The target is a bacterial DUF3224 domain-containing protein, or possibly one domain of it: MAIRATFEIEITPTEAVLPATGRFDFAKVWTGDIRGVSRGVMLSAGDPASGTAGYVALEVFEGTIGERSGTVAFQQLGTMDHGNQGLRYLVVPGSGTGDLVGAIGVLNLKVDSDSGIHSVVLELSSDR

The starting binder is a nanobody (VHH): QVQLVETGGGLVQPGGSLRLSCAASGFTGTILMHGWARQVPGKGLEWVSYIFGSGTTNYQDSVKGRFTISRDNAKSTVYLQMNSLKPEDTAVYYCATLLDPPGTPFVDESWGQGTQVTVSS

Backbone model:
Amino acid sequence: MAIRATFEIEITPTEAVLPATGRFDFAKVWTGDIRGVSRGVMLSAGDPASGTAGYVALEVFEGTIGERSGTVAFQQLGTMDHGNQGLRYLVVPGSGTGDLVGAIGVLNLKVDSDSGIHSVVLELSSDR
Amino acid sequence: QVQLVETGGGLVQPGGSLRLSCAASGFTGTILMHGWARQVPGKGLEWVSYIFGSGTTNYQDSVKGRFTISRDNAKSTVYLQMNSLKPEDTAVYYCATLLDPPGTPFVDESWGQGTQVTVSS
């Protein structure tokens, strides 16, 4: 079964850690087959409006994924090069607790081009 | 390109009031945050007040109770009502937006040109 969810996000700009970079703290509320909250930090450089930029992010989720309850971290590497976007959005291996121990996988995020809805399909690689 | 048009700065005596306005245009997507930062002489740039897309507001501690941010969604405009102004509030005030453009997980940050607020006798 595919694990499908959406999230709503609040993002707060925060004082940058390094010159010429950005820092944004965020909180997400997840609905669907992923249910709970996550909090994280995004660190960025470049200028997305110009078409060349990048970011990394780390967030900790608390709640339920499918039937599994616990905590787990997610990590992101976002790239944009001459307008071409890439995203690696992964469950951090070894970060799960509770029923999420051993969870690994890939989050496939789509941001709707009209509504801006953040939709995720999680491909949980398992047997861990 | 995003355009931010600021108005309302000026010179005022201590204890006075000013109302800043910032209209955003030329964007696509959702405004995640719209608000104000200031450059106080001798200090770095600091956030003053902002309003999230949800309508939740935030204020720097030093302005709570004196400043009020509000938003007119139909005009994509925010206002900063600044009451009980102090000499310490003297700064260039910059309007800023944080956008969530459709079709991308990237966030766009845009800034206005700034408007001077001077609180002096």

The site lies mostly on the target's strands. The binder's CDR1 and CDR2 meet the stretch from target E10 to P13, while CDR3 reaches across to target F24, Y55, M80, Q85 and their neighbours. Residues are numbered sequentially along each chain, not by an antibody scheme. All structures and effects on binding are computed, not measured. Every swap is made in the binder, and each mutant is compared with the baseline, the best design up to that point.

The first mutant combines G103S and F106S in CDR3. G103 makes backbone hydrogen bonds with target V111 and D112, and F106 sits among target P48, A53, G54, Y55, G78, T79 and M80. The pair is predicted to weaken binding, and the model cannot place the mutant reliably. Serine probably leaves the phenyl ring's space unfilled, though either swap could contribute.

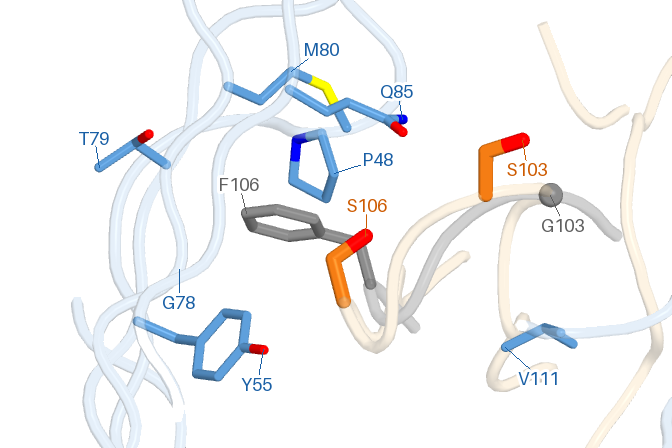
F106S and G103S near target Y55, M80 and V111, with old side chains gray, new ones orange and target residues blue. The close-ups each come from a single predicted structure, whose polar contacts are dashed; only those that persist from model to model count as bonds in the text.

G103T again changes the glycine bonded to the target's backbone, this time with V107L, where the valine only grazes target I11 and P48. This mutant is less likely to bind, by the model. Its position is uncertain, so contacts cannot show whether either larger side chain causes crowding.

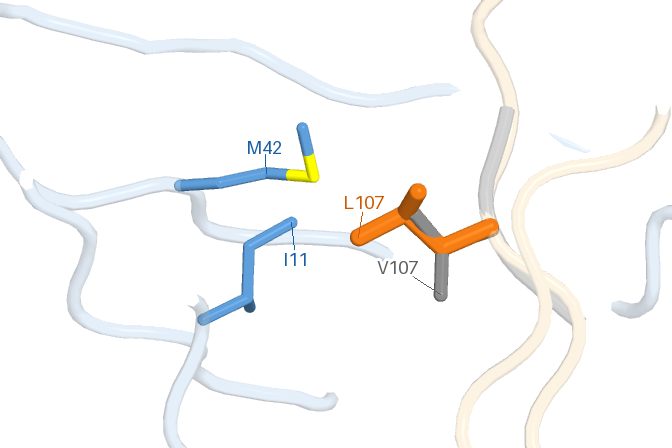
V107L beside target I11 and M42.

Next come F52Y, at a CDR2 ring resting on target T12, and F106V, at the ring lying against target Y55 and M80. Together they are predicted to be harmful, and no dependable complex emerges. Valine is hydrophobic but lacks the reach and flat face of phenylalanine, a plausible cause, although the new hydroxyl at 52 is not tested separately.

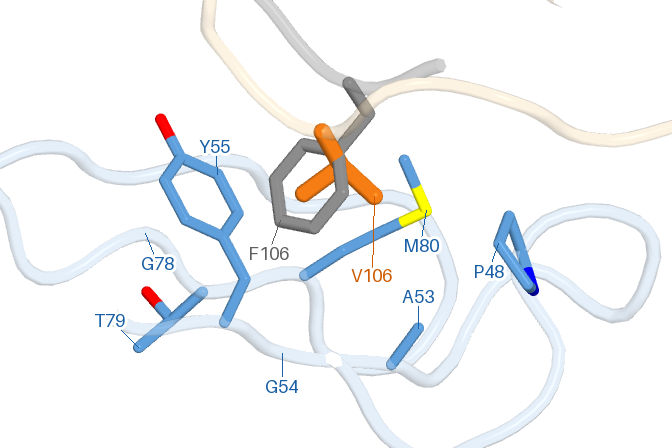
F106V among target P48, A53, Y55 and M80.

G103Q changes only the glycine that bonds with target V111 and D112. Predicted binding is about the same, and the baseline stays. The glutamine merely brushes target Q85, V111 and S113, but binder P105 gains contact with target Y55 and L109, and binder V107 with target F24. The loop appears to trade backbone bonds for packing, so glycine is not indispensable here.

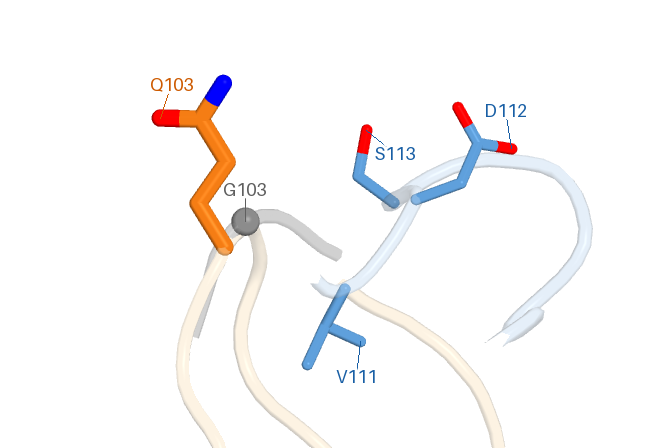
G103Q beside target V111, D112 and S113.

In CDR2, T56R replaces a threonine that scarcely reaches target E10. The swap is predicted to strengthen binding, and this mutant becomes the baseline. The arginine forms a salt bridge with E10. Its length and positive charge likely turn a marginal contact into a useful one.

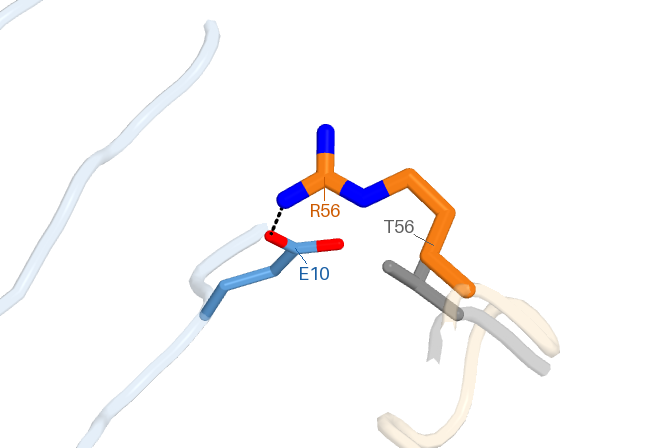
T56R beside target E10.

The following mutant pairs M33R, at a CDR1 methionine lying against target P13, with R56T, at the arginine bridging to target E10. It is predicted to bind much more weakly and has no trustworthy placement. Beyond giving up the salt bridge, it probably puts a charge where proline's nonpolar ring offers no partner.

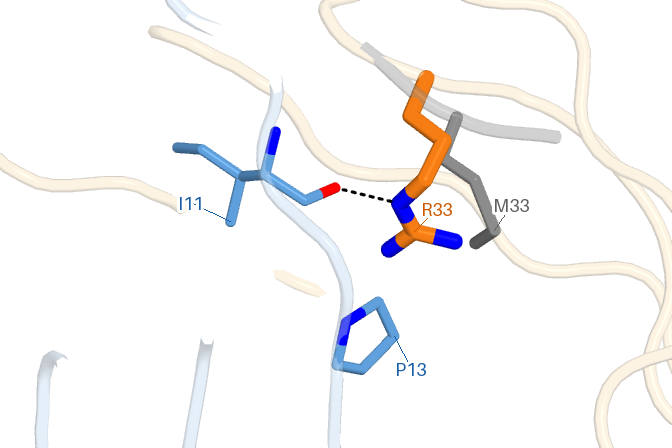
M33R near target I11 and P13.

E109L replaces a CDR3 glutamate at the fringe of target P13 and F24. It is predicted to be harmless but no improvement, and is not kept. The leucine settles against P13, a chemically sensible contact that apparently adds little.

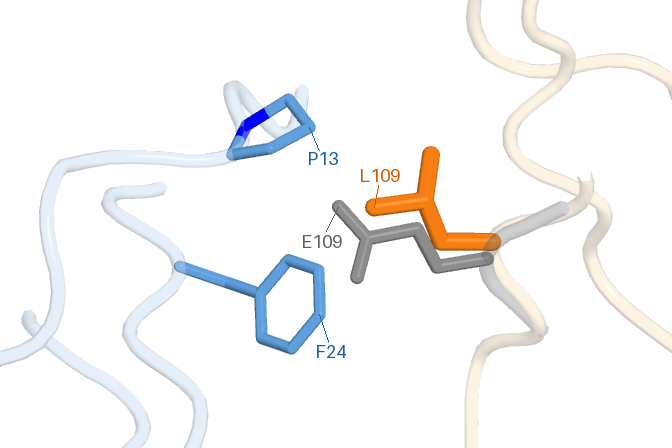
E109L near target P13 and F24.

Y50S and L98G alter a tyrosine that leans on target T12 and a leucine that covers target I11, P13 and F24. By the model, the mutant is far less likely to bind, and its location is unresolved. Both swaps strip away side-chain bulk, probably leaving gaps over this largely nonpolar patch. Their shares cannot be separated.

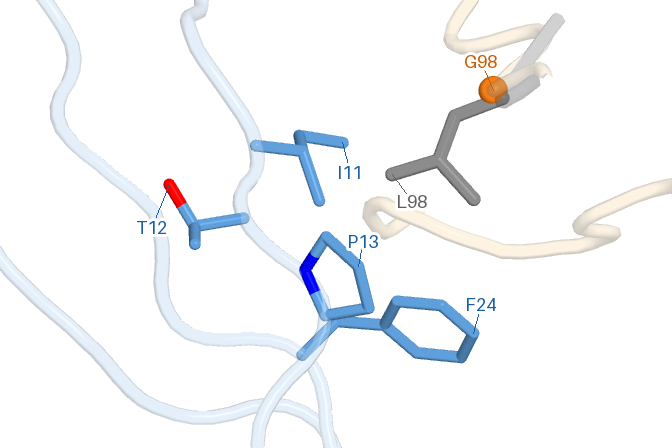
L98G, with the mutant laid onto the baseline's pose, near target I11, T12, P13 and F24.

T104W changes a threonine hydrogen-bonded to target Q85, and its companion D108V changes an aspartate lightly touching target P48 and A49. The combination is predicted to weaken binding. The tryptophan lies against M80 and Q85 without that bond, and the valine meets P48, but binder F106 loses target G78 and T79. The bulky indole may gain its contacts at the expense of F106.

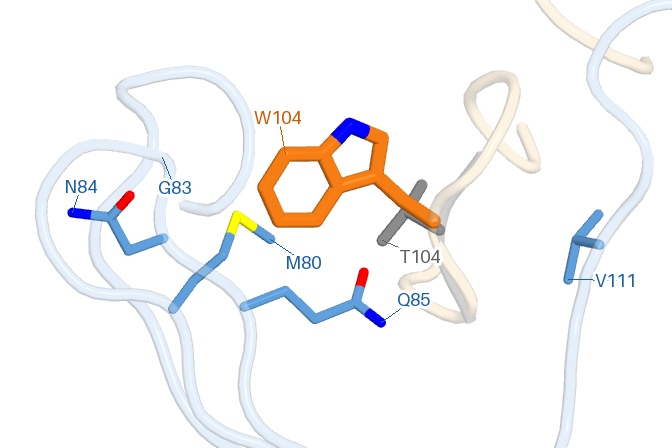
T104W near target M80, Q85 and V111.

H34N alters a CDR1 residue with no consistent target contact, while P102D alters a CDR3 proline resting on target S113. This mutant is predicted to bind more tightly, and both swaps enter the baseline. N34 still makes no regular contact, and D102 only skims S113. Elsewhere, binder T30 gains packing with target G116, F52 with T12 and R56 with E10, while binder S54 loses its hydrogen bond to E10. The benefit seems indirect, perhaps a small reseating of the loops.

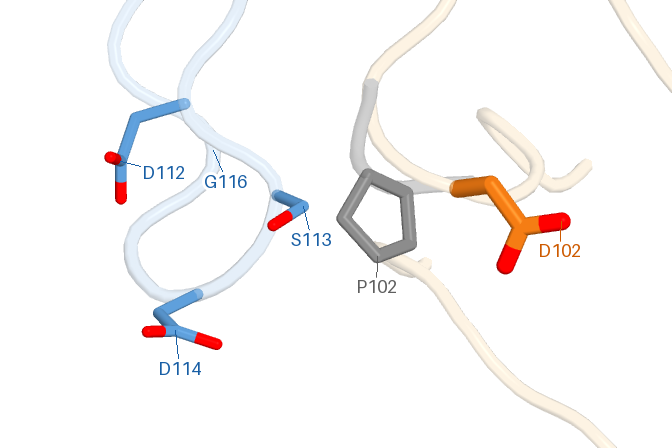
P102D near target D112, S113, D114 and G116.

On this baseline, E109L is tried again, with the glutamate still at the edge of target P13 and F24. Predicted binding is essentially unchanged, so the glutamate stays. The leucine now contacts both residues, but binder T30, L32 and F52 lose their packing with target G116, I11 and T12, respectively. Gains and losses appear to cancel.

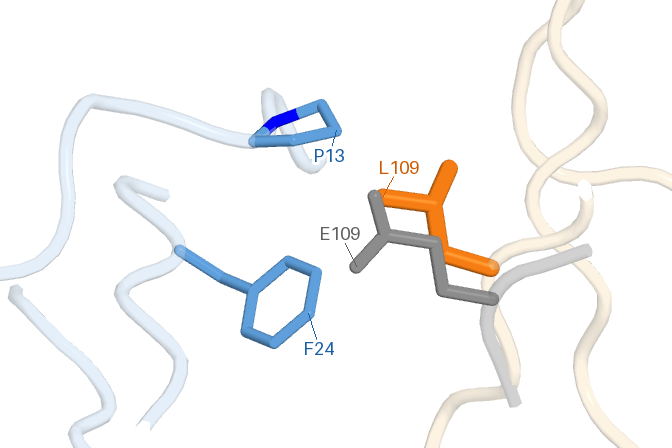
E109L beside target P13 and F24.

L98F changes the leucine now spanning target I11, T12, P13 and F24, and G103T the glycine now only loosely near target V111 and S113. The pair is predicted to be very harmful. F98 keeps P13 and F24 but loses I11 and T12, T103 hardly meets target Q85, and binder F52 leaves T12. New hydrogen bonds from binder S54 to target E10 and binder T104 to Q85 do not compensate, nor does binder D108 reaching target A49. A rigid ring may fit less well than leucine, but G103T, present in an earlier weakened mutant too, could also be responsible.

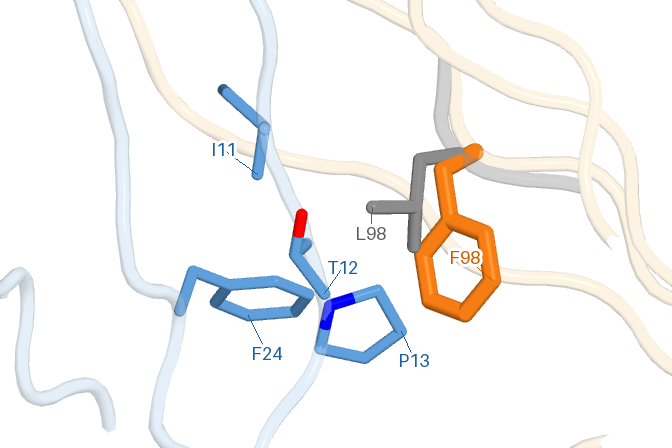
L98F against target I11, T12, P13 and F24.

S54E replaces a serine just within reach of target E10, and E109F replaces the glutamate bordering target P13 and F24. Much weaker binding is predicted, with no reliable arrangement of the chains. E54 could repel E10 and compete for binder R56, and the ring at 109 may be too large, but neither idea is tested alone.

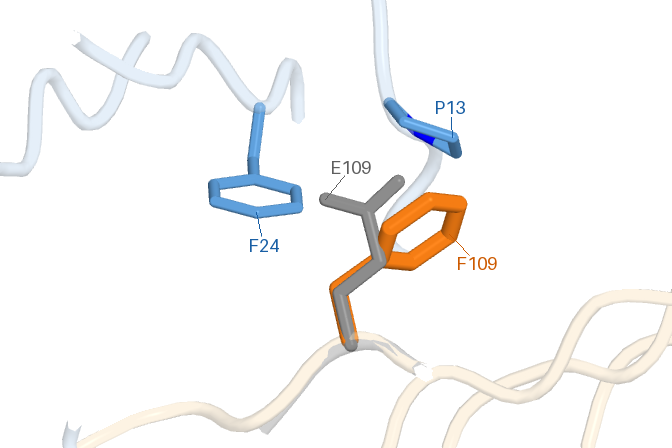
E109F, with the mutant laid onto the baseline's pose, near target P13 and F24.

L32S and F52L act on a leucine against target I11 and a phenylalanine over target E10 and T12. They are predicted to weaken binding sharply. S32 all but loses I11, and L52 retains only E10. Binder T30, R56 and L98 also lose packing with target G116, E10 and T12, respectively, although binder D102 gains target S113 and binder V107 gains I11. The smaller side chains probably loosen the grip along this strand.

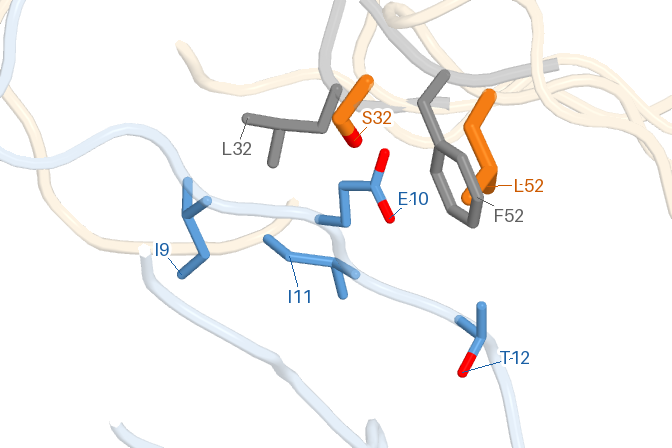
F52L and L32S along target I9, E10, I11 and T12.

P105G replaces the proline nestled against target Y55 and L109. The swap is predicted to be neutral and is not adopted. Glycine makes only faint contact with target M42 and Y55, so the proline's packing seems to matter less than the structure suggests.

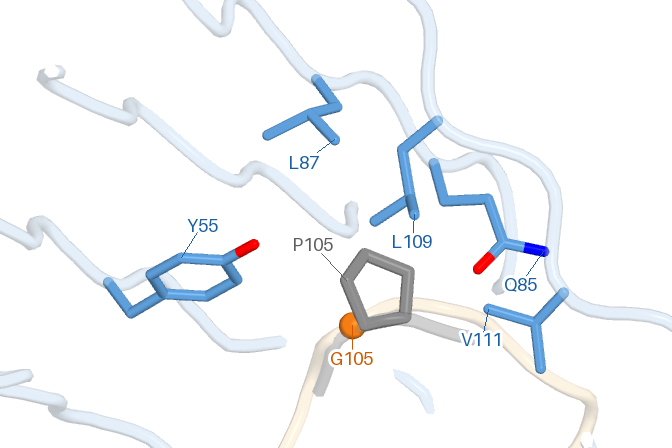
P105G near target Y55, L87, L109 and V111.

D102P restores proline where aspartate skims target S113, and D108L replaces an aspartate close to the like charge of target D47. The pair is predicted to be helpful and becomes the baseline. P102 remains only lightly in touch with S113, L108 rests on target A49, and binder D100 gains a hydrogen bond to target H118. Relief of charge repulsion is a plausible reason, though the proline may contribute, and the earlier mutant carrying D108V with T104W shows that removing this charge does not ensure a gain.

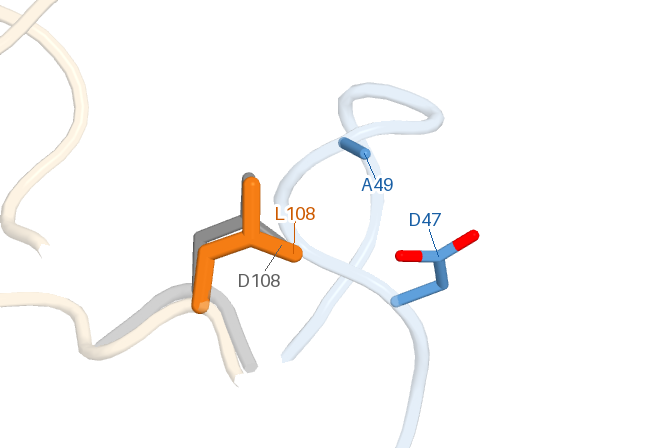
D108L near target D47 and A49.

E109L is now made next to L108, again replacing a glutamate that grazes target P13 and F24. This time the mutant is predicted to bind far more weakly. The new leucine finds no lasting contact, binder F52 and L98 lose target T12, and binder T30 loses target G116. Hydrogen bonds appear from binder G103 to target V111 and binder T104 to target Q85, and L108 meets target P48, without making up the loss. Since the same swap was neutral twice, its effect probably depends on how the rest of CDR3 sits.

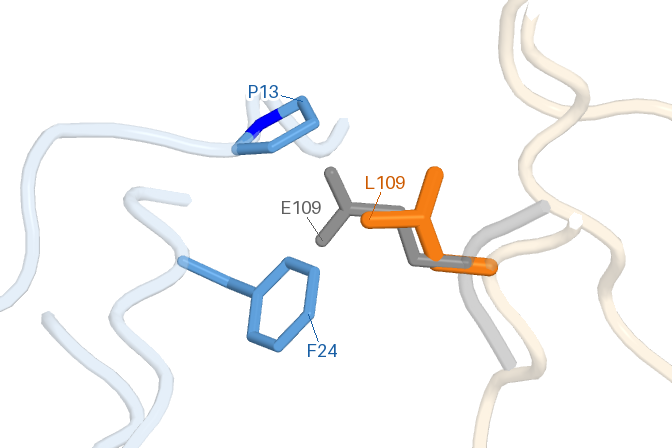
E109L in the neighbourhood of target P13 and F24.

The best design overall carries H34N, T56R and D108L, with position 102 back to proline: QVQLVETGGGLVQPGGSLRLSCAASGFTGTILMNGWARQVPGKGLEWVSYIFGSGRTNYQDSVKGRFTISRDNAKSTVYLQMNSLKPEDTAVYYCATLLDPPGTPFVLESWGQGTQVTVSS

It is predicted to bind far more tightly than the starting nanobody, although confidence in the modelled interface is only moderate.

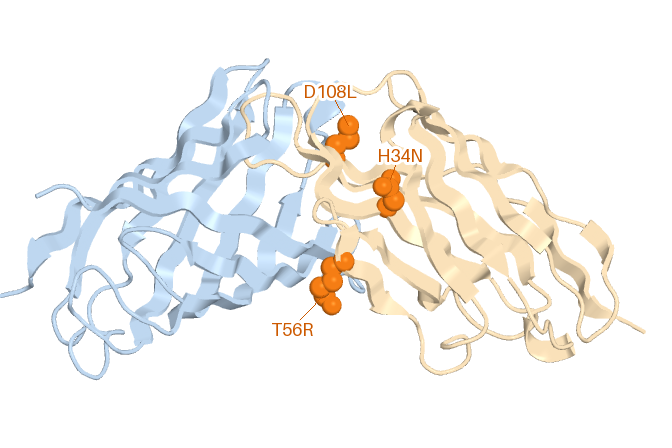
The whole final complex, with the target pale blue, the binder pale orange and side chains that differ from the start as orange spheres.

Against this target, the predictions favor close nonpolar packing with well-placed charges around it. Binder L32, M33, W47, Y50, F52 and L98 cover target I11 to P13, with L98 also reaching F24, and the aromatic F106 fills the space by target Y55 and M80. These positions appear to need their bulk and shape, though the evidence comes from paired swaps and W47 is untested. The clearest single lesson is a long, positive side chain at binder 56 to meet target E10. The favored design also has an uncharged leucine at 108 near target D47 and A49, asparagine at 34, and D100 bonded to target H118. Positions 103 and 105 each tolerate a swap without benefit.

The predictions argue against shrinking the main packing residues, placing acids near target E10 or D47, and putting a charge against target P13. They also give no support to extra hydrophobic bulk at binder 104 or 109, where a new local contact can come at the cost of others across the interface.